Nanobody design against a Corynebacterium single-stranded DNA-binding protein

The target is a single-stranded DNA-binding protein from Corynebacterium, or possibly one domain of it. The site is mostly β-strand, with adjoining loops, and mixes aromatic and charged side chains. All structures and binding effects described here are computed, and none is measured.

Target sequence: MGATFVTIQGNLTEDPTYNNYPPSTTQLTRFRLAASKRRKTDDKDDSGKEIWVESDHLYIDVKCWGKLANNCRMSLRRGHPVTVTGKLITESWQETIYNAEGKQEAVMRSKIVLVASQVAFNLANFQVNSIKTETMTHTIPGSEEMKVRDSATFDFEAERREREQRERELASVSAAAPSFSDEAYNAMAGQEGGEQGSVDTPF

Starting nanobody: QVQLVESGGGLVQAGGSLRLSCAASGFTSSDYLDYWYRQAPGKEREWVAAIYSFDGSTEYADSVKGRFTISRDNAKNTVYLQMNSLKPEDTAVYYCYVVVFGDYWGQGTQVTVSA

Predicted structure:
């Protein structure tokens, strides 16, 4: 009996949010994880591919503190597939609502949050560069060497605008193709990355 | 509504002690970061101390290290600042600042240290 520890696989629904609290070294990164189960149906689409459906949807907020927070902020973006291990907690807060008579009432809301101890990138459909934040770099041959960056000085607004511009440009180029980017978001965390037969799709 | 209410400020002679409290209401969480800040007249707000929930670690500004102690009572959802060996330079409005699923500031409590 004690704390509830879980491991959850899923994809980020949006870019992480980040707070840095100088001169304290403490950092906080939050992201929302979407997970679902995929099941193959007996049906096929017009091209003869098997049709898949999603079920058992889970959305959970994840909190990362300290050095893990910095590394997640610098490394993770919307759509990235991850496995998160940590503890579940309940956070509660009071909200004001208006009843049918127009008077204010205080209500308690709550949500379950995953406080992360480990965050792992799932490599089923992604290649990554890496760097050890203290001493070592691992660079994929043919790519630029990665540098350790401090999230407190990084211009995330500029990076977001640039990334969104590239995504708009890719969407206009691929307008005649199936919506493969939707499959990255629907990359049914544990079903696409580690799932055996489902990897025979072209994505 | 989330509220932070500081208390325990007042007038004290140099060398004395005060204990500040910051009572939080309208939320609960076991995963948080608590700060104390202070602002003297005509100066910018400055950080004083921090306590972090996941390992209980504390940090202090150099100007207060060894004299001030931050602590937390989770059952009361309250953070404390024990201030010992007070100096006139500690005269300021003291604010609590809490990070949980958002970040929140208290209204502040005045501490005045006379020579």
């Amino acid at each position: 009996m004690g704390a509830t520890f879980v491991t959850i696989q899923g994809n980020l629904t949006e870019d992480p949010t980040y707070n840095n609290y100088p001169p304290s070294t403490t950092q906080l990164t939050r992201f929302r994880l979407a997970a679902s189960k995929r099941r193959k149906t007996d049906d096929k689409d017009d091209s003869g591919k098997e049709i898949w459906v999603e079920s058992d949807h889970l959305y959970i907020d994840v909190k990362c503190w300290g050095k893990l927070a910095n590394n997640c902020r610098m490394s993770l973006r919307r759509g990235h597939p991850v496995t998160v291990t940590g503890k579940l907690i309940t956070e509660s807060w009071q909200e004001t609502i208006y009843n049918a008579e127009g008077k204010q009432e205080a209500v308690m809301r709550s949500k379950i949050v995953l406080v992360a101890s480990q965050v792992a990138f799932n490599l089923a459909n992604f290649q990554v560069n890496s760097i050890k934040t203290e001493t070592m770099t691992h660079t994929i041959p043919g790519s630029e060497e990665m540098k350790v960056r401090d999230s407190a000085t990084f211009d995330f607004e500029a990076e977001r605008r640039e990334r969104e511009q590239r995504e708009r440009e890719l969407a206009s180029v691929s307008a005649a193709a199936p919506s493969f980017s939707d499959e990255a978001y629907n990359a049914m965390a544990g079903q696409e990355g580690g799932e055996q037969g489902s990897v025979d799709t072209p994505f | 509504q989330v509220q932070l209410v500081e208390s325990g400020g007042g007038l004290v002679q140099a060398g004395g002690s005060l204990r500040l409290s910051c009572a939080a209401s309208g939320f609960t969480s076991s995963d948080y970061l608590d700060y104390w800040y202070r602002q003297a007249p005509g100066k910018e707000r400055e950080w004083v101390a921090a306590i972090y929930s996941f390992d209980g670690s504390t940090e202090y500004a150099d100007s207060v290290k060894g004299r001030f102690t931050i602590s937390r009572d989770n059952a009361k959802n309250t953070v404390y600042l024990q201030m010992n060996s007070l100096k006139p330079e500690d005269t300021a409005v003291y604010y609590c600042y809490v990070v949980v699923f958002g970040d929140y500031w208290g209204q502040g409590t005045q501490v005045t240290v006379s020579a």

Numbering is sequential along each chain and follows no antibody scheme. Substitutions are always in the binder. Each round modifies the reference, the best design so far, and is compared with it.

1. Tyr52Gln (CDR2) and Phe101Leu (CDR3) replace rings that rest on target Trp65 and on target Glu91 and Trp93, respectively. Predicted binding with the pair holds, and the reference stays. Gln52 hydrogen-bonds to target Thr26, while Leu101 finds no lasting partner. The new bond may help offset the lost packing.

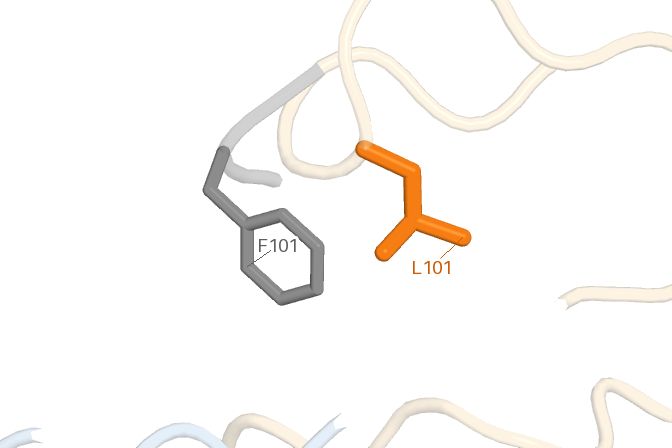
Phe101Leu, with the old binder laid onto the new pose and no target residue near enough to draw; close-ups show old side chains in gray, new ones in orange and target residues in blue. Here and below, any dashes link polar atoms that lie close in one sampled model; the text follows the consensus of the predictions, so the two can differ.

2. Val100Gln and Gly102Asp alter CDR3, where Val100 makes a backbone hydrogen bond to target Lys63 and Gly102 grazes target Arg30. Per the calculation, the pair appears to compromise binding and is dropped. The binder cannot be placed reliably, so contacts offer no explanation.

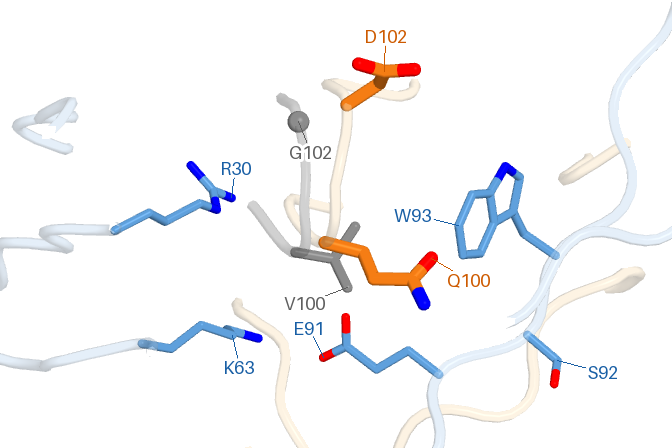
Val100Gln and Gly102Asp with target Arg30, Lys63, Glu91 and Trp93.

3. Leu33Ala (CDR1) trims a side chain lying against target Tyr21, Thr26 and Trp65, and Tyr97Trp (CDR3) enlarges a ring on target Tyr21. Per the model, the pair probably enhances recognition, and it becomes the reference. Ala33 keeps only the Trp65 contact, and Trp97 stays on Tyr21. Binder Tyr52 leaves Trp65 to hydrogen-bond with Thr26, and binder Asp103 bonds to Tyr21. The smaller residue at 33 may give its neighbours room to settle.

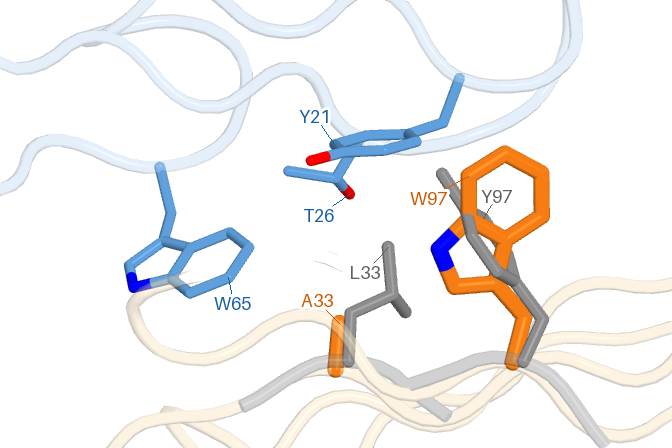
Leu33Ala and Tyr97Trp with target Tyr21, Thr26 and Trp65.

4. Ser30Gly and Tyr32Gly remove CDR1 side chains that only brush target Ile89 and Trp65, respectively. With these introduced, predicted affinity falls sharply, and the reference stays. No dependable pose emerges. Little direct contact is at stake, so the glycines may make the loop too flexible.

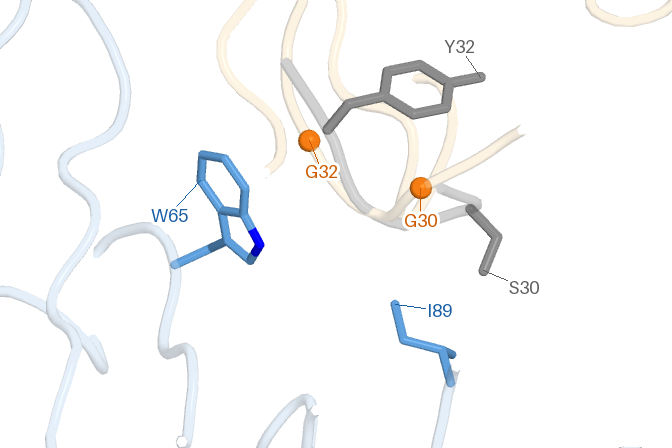
Ser30Gly and Tyr32Gly, laid onto the earlier pose, with target Trp65 and Ile89.

5. Glu59Gln (CDR2) neutralizes a residue at the edge of target Thr25 and Thr26, and Phe101Trp enlarges the ring on target Glu91 and Trp93. Modelled binding with the pair holds, and neither is kept. Gln59 remains peripheral. Trp101 retains the packing and adds a backbone bond to target Arg30, but binder Asp103 loses its bond to target Tyr21, perhaps an even trade.

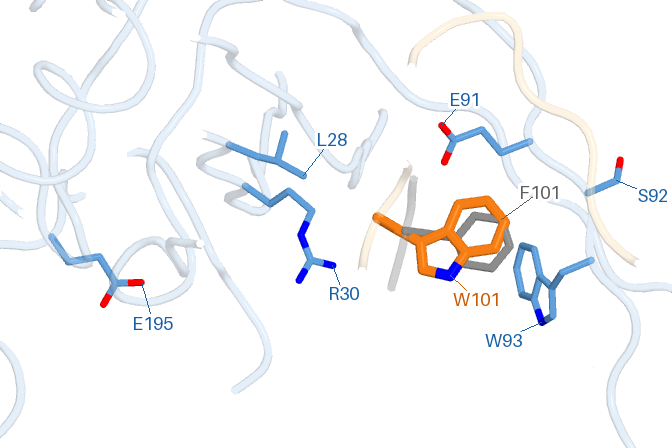
Phe101Trp with target Arg30, Glu91 and Trp93.

6. Trp97Tyr restores the original ring beside target Tyr21, and Val100Ala shortens the residue whose backbone bonds to target Lys63. Per the calculation, the pair appears neutral, leaving the reference unchanged. Tyr97 only skims target Asn19 and Asn20, binder Asp103 leaves Tyr21, and the Ala100 backbone bonds to target Arg30. This suggests that Trp97 is dispensable and that position 100 works mainly through its backbone.

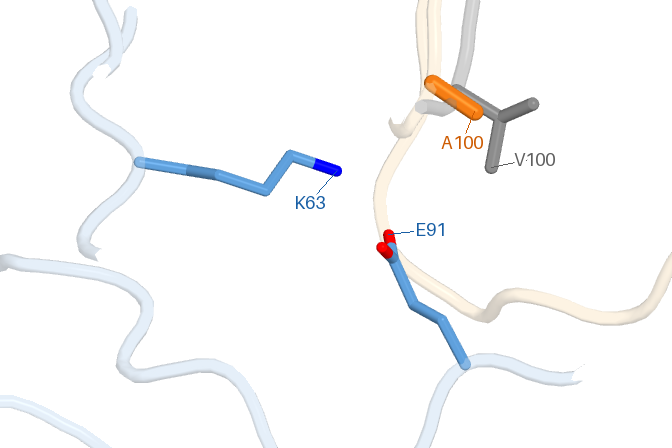
Val100Ala with target Lys63 and Glu91.

7. Tyr32Ser and Tyr35Leu replace two CDR1 rings. Tyr32 grazes target Trp65, while Tyr35 lies on target Tyr21 and bonds to the backbone of target Thr26. Per the model, the pair probably enhances recognition, and both are carried forward. Ser32 remains marginal, Leu35 sits against Thr26, and binder Glu59 engages target Ser24 and Thr25. Less bulk may let this stretch of the target approach more closely. Losing the ring at 32 is unlikely to explain round 4 by itself.

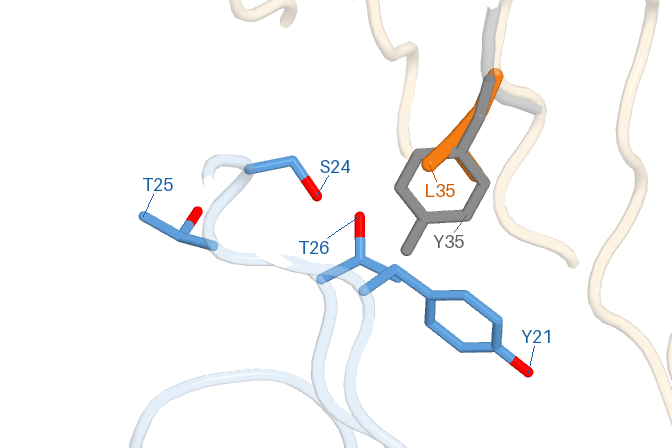
Tyr35Leu with target Tyr21, Ser24, Thr25 and Thr26.

8. Tyr52Ile and Asp103Gly (CDR3) replace residues that both pack and hydrogen-bond, Tyr52 with target Thr26 and Asp103 with target Tyr21. With these introduced, predicted affinity falls, and both are discarded. Ile52 leans on target Trp65, and Gly103 makes no stable contact. Neither has a side chain that can hydrogen-bond, which probably costs more than the new packing returns.

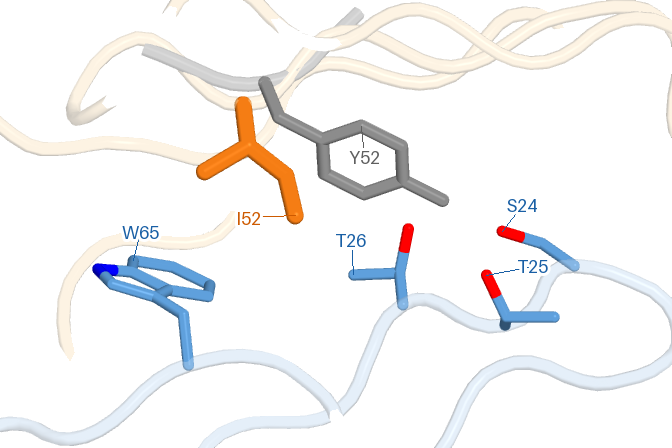
Tyr52Ile with target Thr26 and Trp65.

9. Glu59Phe replaces a residue nestled against target Ser24 and hydrogen-bonded to target Thr25, and Val100Tyr enlarges the one whose backbone meets target Lys63. Predicted binding with the pair worsens greatly, so the reference stays. The pose is too uncertain to interpret. Lost hydrogen bonds at 59 and crowding at 100 are both plausible causes.

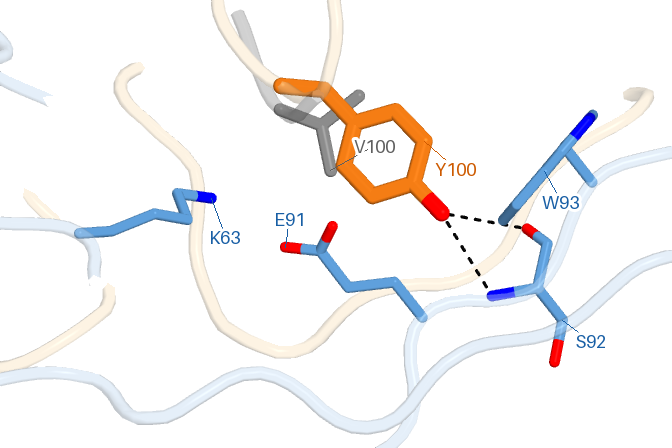
Val100Tyr with target Lys63, Glu91, Ser92 and Trp93.

10. Phe27Tyr and Ser29Arg alter CDR1, where Phe27 rests on target Trp93 and Ser29 hydrogen-bonds to target Glu91. Per the calculation, the pair appears to compromise binding and is not kept. Tyr27 stays on Trp93, but Arg29 forms no lasting contact despite the nearby acid. Binder Thr28 also loses its backbone bond to target Ser92. Arginine may be too long for this close pairing of backbones.

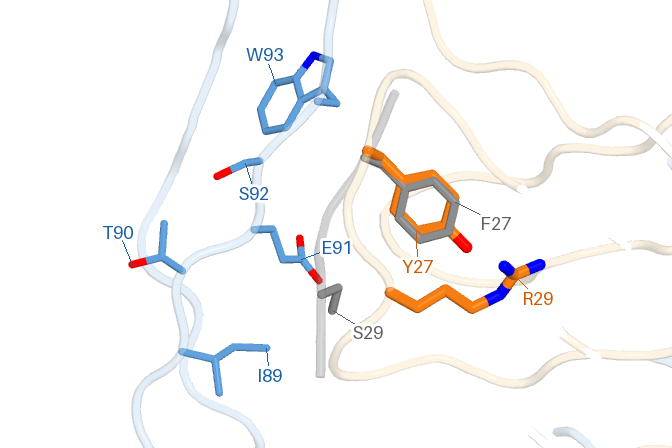
Phe27Tyr and Ser29Arg with target Glu91, Ser92 and Trp93.

11. Ala33Tyr and Phe54Ser (CDR2) change two residues that both touch target Trp65. Per the model, the pair probably impairs recognition, and the reference stays. Tyr33 contacts target Tyr21, Pro22, Thr26 and Trp65, but the pose shifts and binder Tyr52 loses its bond to the Thr26 backbone. Ser54 merely brushes target Lys87. The added contacts apparently do not repay the displacement or the loss of the Phe54 ring.

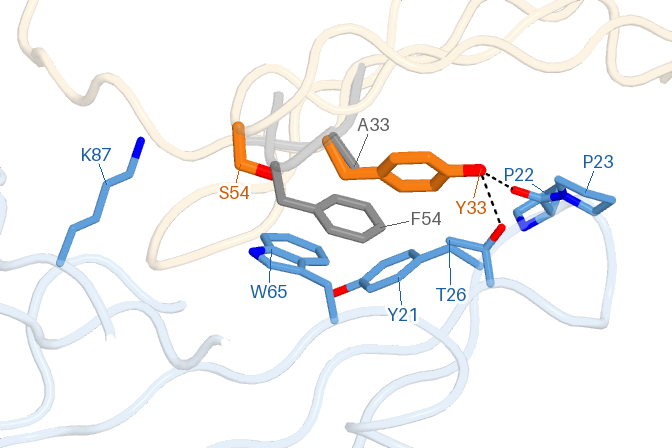
Ala33Tyr and Phe54Ser with target Tyr21, Pro22, Thr26, Trp65 and Lys87.

12. Phe54Ile and Phe101Gln replace the rings on target Trp65 and on target Glu91 and Trp93, respectively. With these introduced, predicted affinity falls, and neither is retained. Ile54 only skims target Lys87, while Gln101 leaves Trp93 and hydrogen-bonds to target Glu91 and Lys111. Since round 1 tolerates losing the ring at 101, position 54 is the likelier cause.

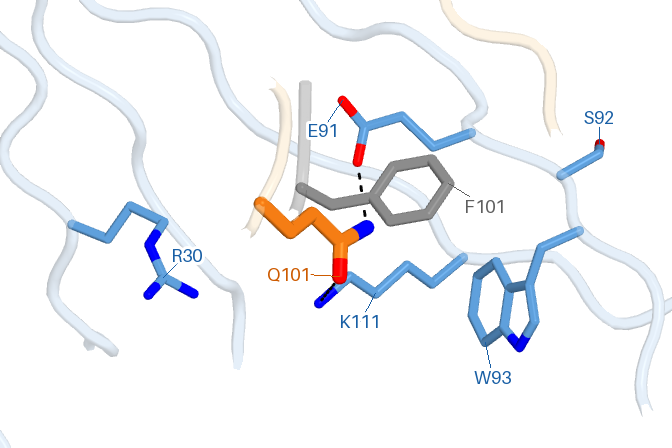
Phe101Gln with target Glu91, Trp93 and Lys111.

13. Ala33Glu puts a charge where alanine touches target Trp65, and Tyr52Thr shortens the residue bonded to target Thr26. Modelled binding with the pair worsens markedly, and both are dropped. No convincing pose is found. Burying an acid beside tryptophan could be costly, and threonine may not reach Thr26.

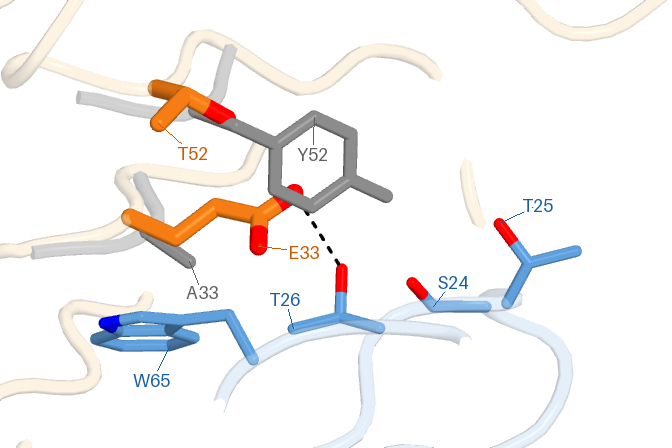
Ala33Glu and Tyr52Thr with target Thr26 and Trp65.

14. Asp31Lys (CDR1) reverses the charge of a residue that forms a salt bridge with target Lys63, hydrogen-bonds to target Trp65 and touches target Val115, near the like charge of target Glu91. Phe54Val removes a ring from Trp65. Per the calculation, the pair appears to compromise binding severely, and the reference stays. The binder has no reliable placement. Lysine would face a like charge in Lys63, though the loss of Phe54 may contribute too.

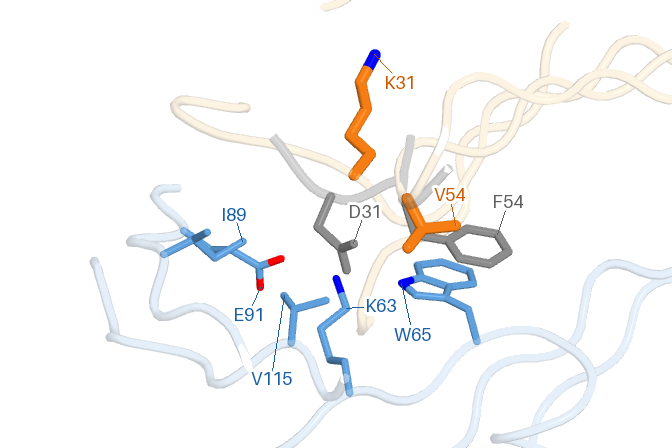
Asp31Lys and Phe54Val, laid onto the earlier pose, with target Lys63, Trp65, Glu91 and Val115.

15. Glu59His replaces the residue engaging target Ser24 and Thr25, and Trp97Tyr again shrinks the ring on target Tyr21. Per the model, the pair probably enhances recognition, and it becomes the reference. His59 lies on target Pro23, Tyr97 stays on Tyr21, and binder Leu35 and Trp47 meet target Pro22. Rings often stack well on proline, which may explain the gain. Trp97Tyr belongs to a neutral pair in round 6, hinting at His59 without isolating it.

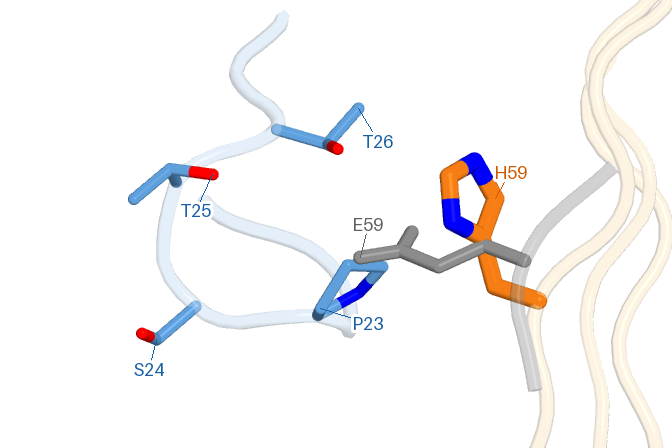
Glu59His with target Pro23, Ser24, Thr25 and Thr26.

16. Asp31Gly removes the side chain that engages target Lys63 and Trp65, and Leu35Trp enlarges the one on target Pro22. With these introduced, predicted affinity falls steeply, and both are discarded. The model settles on no trustworthy pose. Losing the salt bridge would fit round 14, but Trp35 may also crowd the prolines.

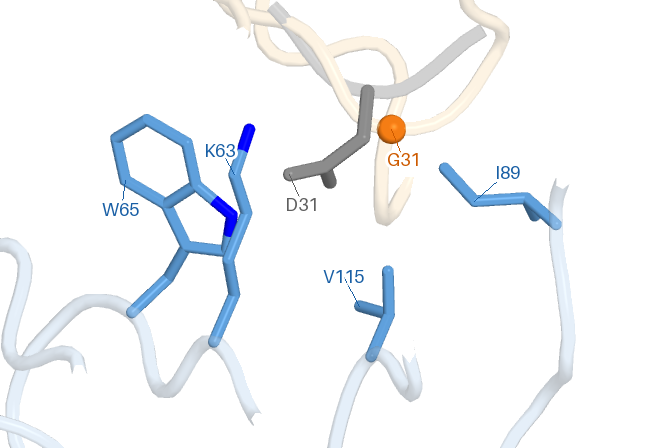
Asp31Gly with target Lys63, Trp65, Ile89 and Val115.

17. Phe27Leu replaces the ring on target Trp93, and Val100Phe enlarges a residue whose backbone bonds to target Arg30 and Lys63. Predicted binding with the pair worsens, and the reference stays. Phe100 keeps those bonds and adds packing on target Glu91, but Leu27 only grazes Trp93. Lost aromatic packing is a likely cause, though bulk at 100 cannot be excluded.

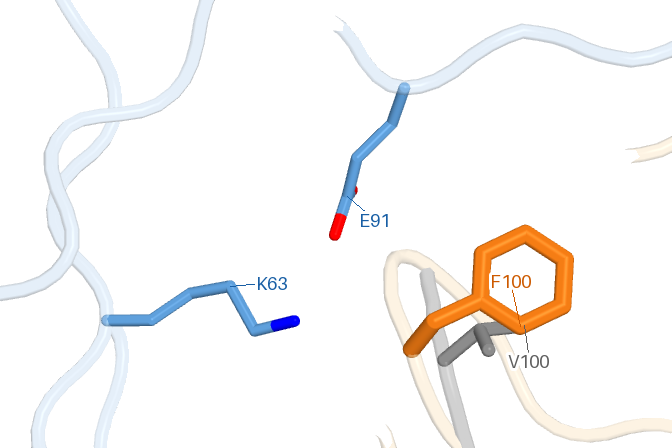
Val100Phe with target Lys63 and Glu91.

The best design is that of round 15, which differs from the start by Tyr32Ser, Leu33Ala, Tyr35Leu and Glu59His. It is predicted to bind far better than the start, with moderate confidence in the modelled interface.

Final nanobody: QVQLVESGGGLVQAGGSLRLSCAASGFTSSDSADLWYRQAPGKEREWVAAIYSFDGSTHYADSVKGRFTISRDNAKNTVYLQMNSLKPEDTAVYYCYVVVFGDYWGQGTQVTVSA

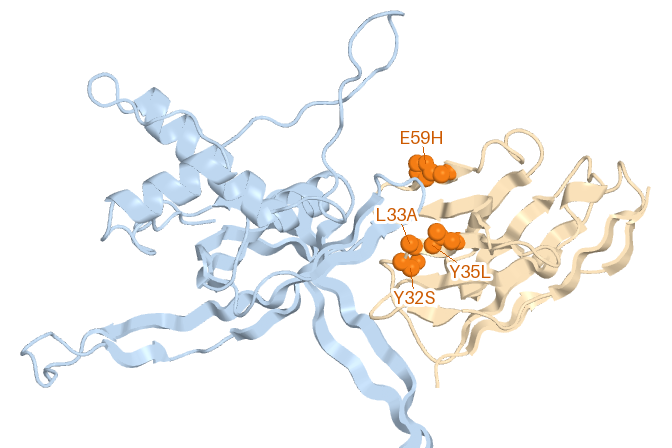
The final complex, with the target in pale blue, the binder in pale orange and side chains that differ from the start as orange spheres.

Because substitutions come in pairs, preferences at single positions are inferences. The predictions favor a CDR1 whose Gly26 and Thr28 backbones pair with target Gln94 and Ser92, with Phe27 on target Trp93 and a short polar Ser29 at target Glu91. They favor the acid of Asp31 between target Lys63 and Trp65, with a small Ala33 and an aromatic Phe54 also on Trp65.

Around target Tyr21, Pro22, Pro23 and Thr26, they favor a medium-sized Leu35, the rings of Trp47, His59 and Tyr97, and side chains able to hydrogen-bond at 52 and 103. Position 100 suits valine or alanine, with its backbone facing target Arg30 and Lys63, while position 101 tolerates leucine, phenylalanine or tryptophan.

The changes to avoid, all from pairs predicted to bind worse, are replacing Asp31 or Phe54, leucine at 27, arginine at 29, glycines at 30 and 32 together, tyrosine or glutamate at 33, tryptophan at 35, β-branched residues at 52, and anything larger than valine at 100.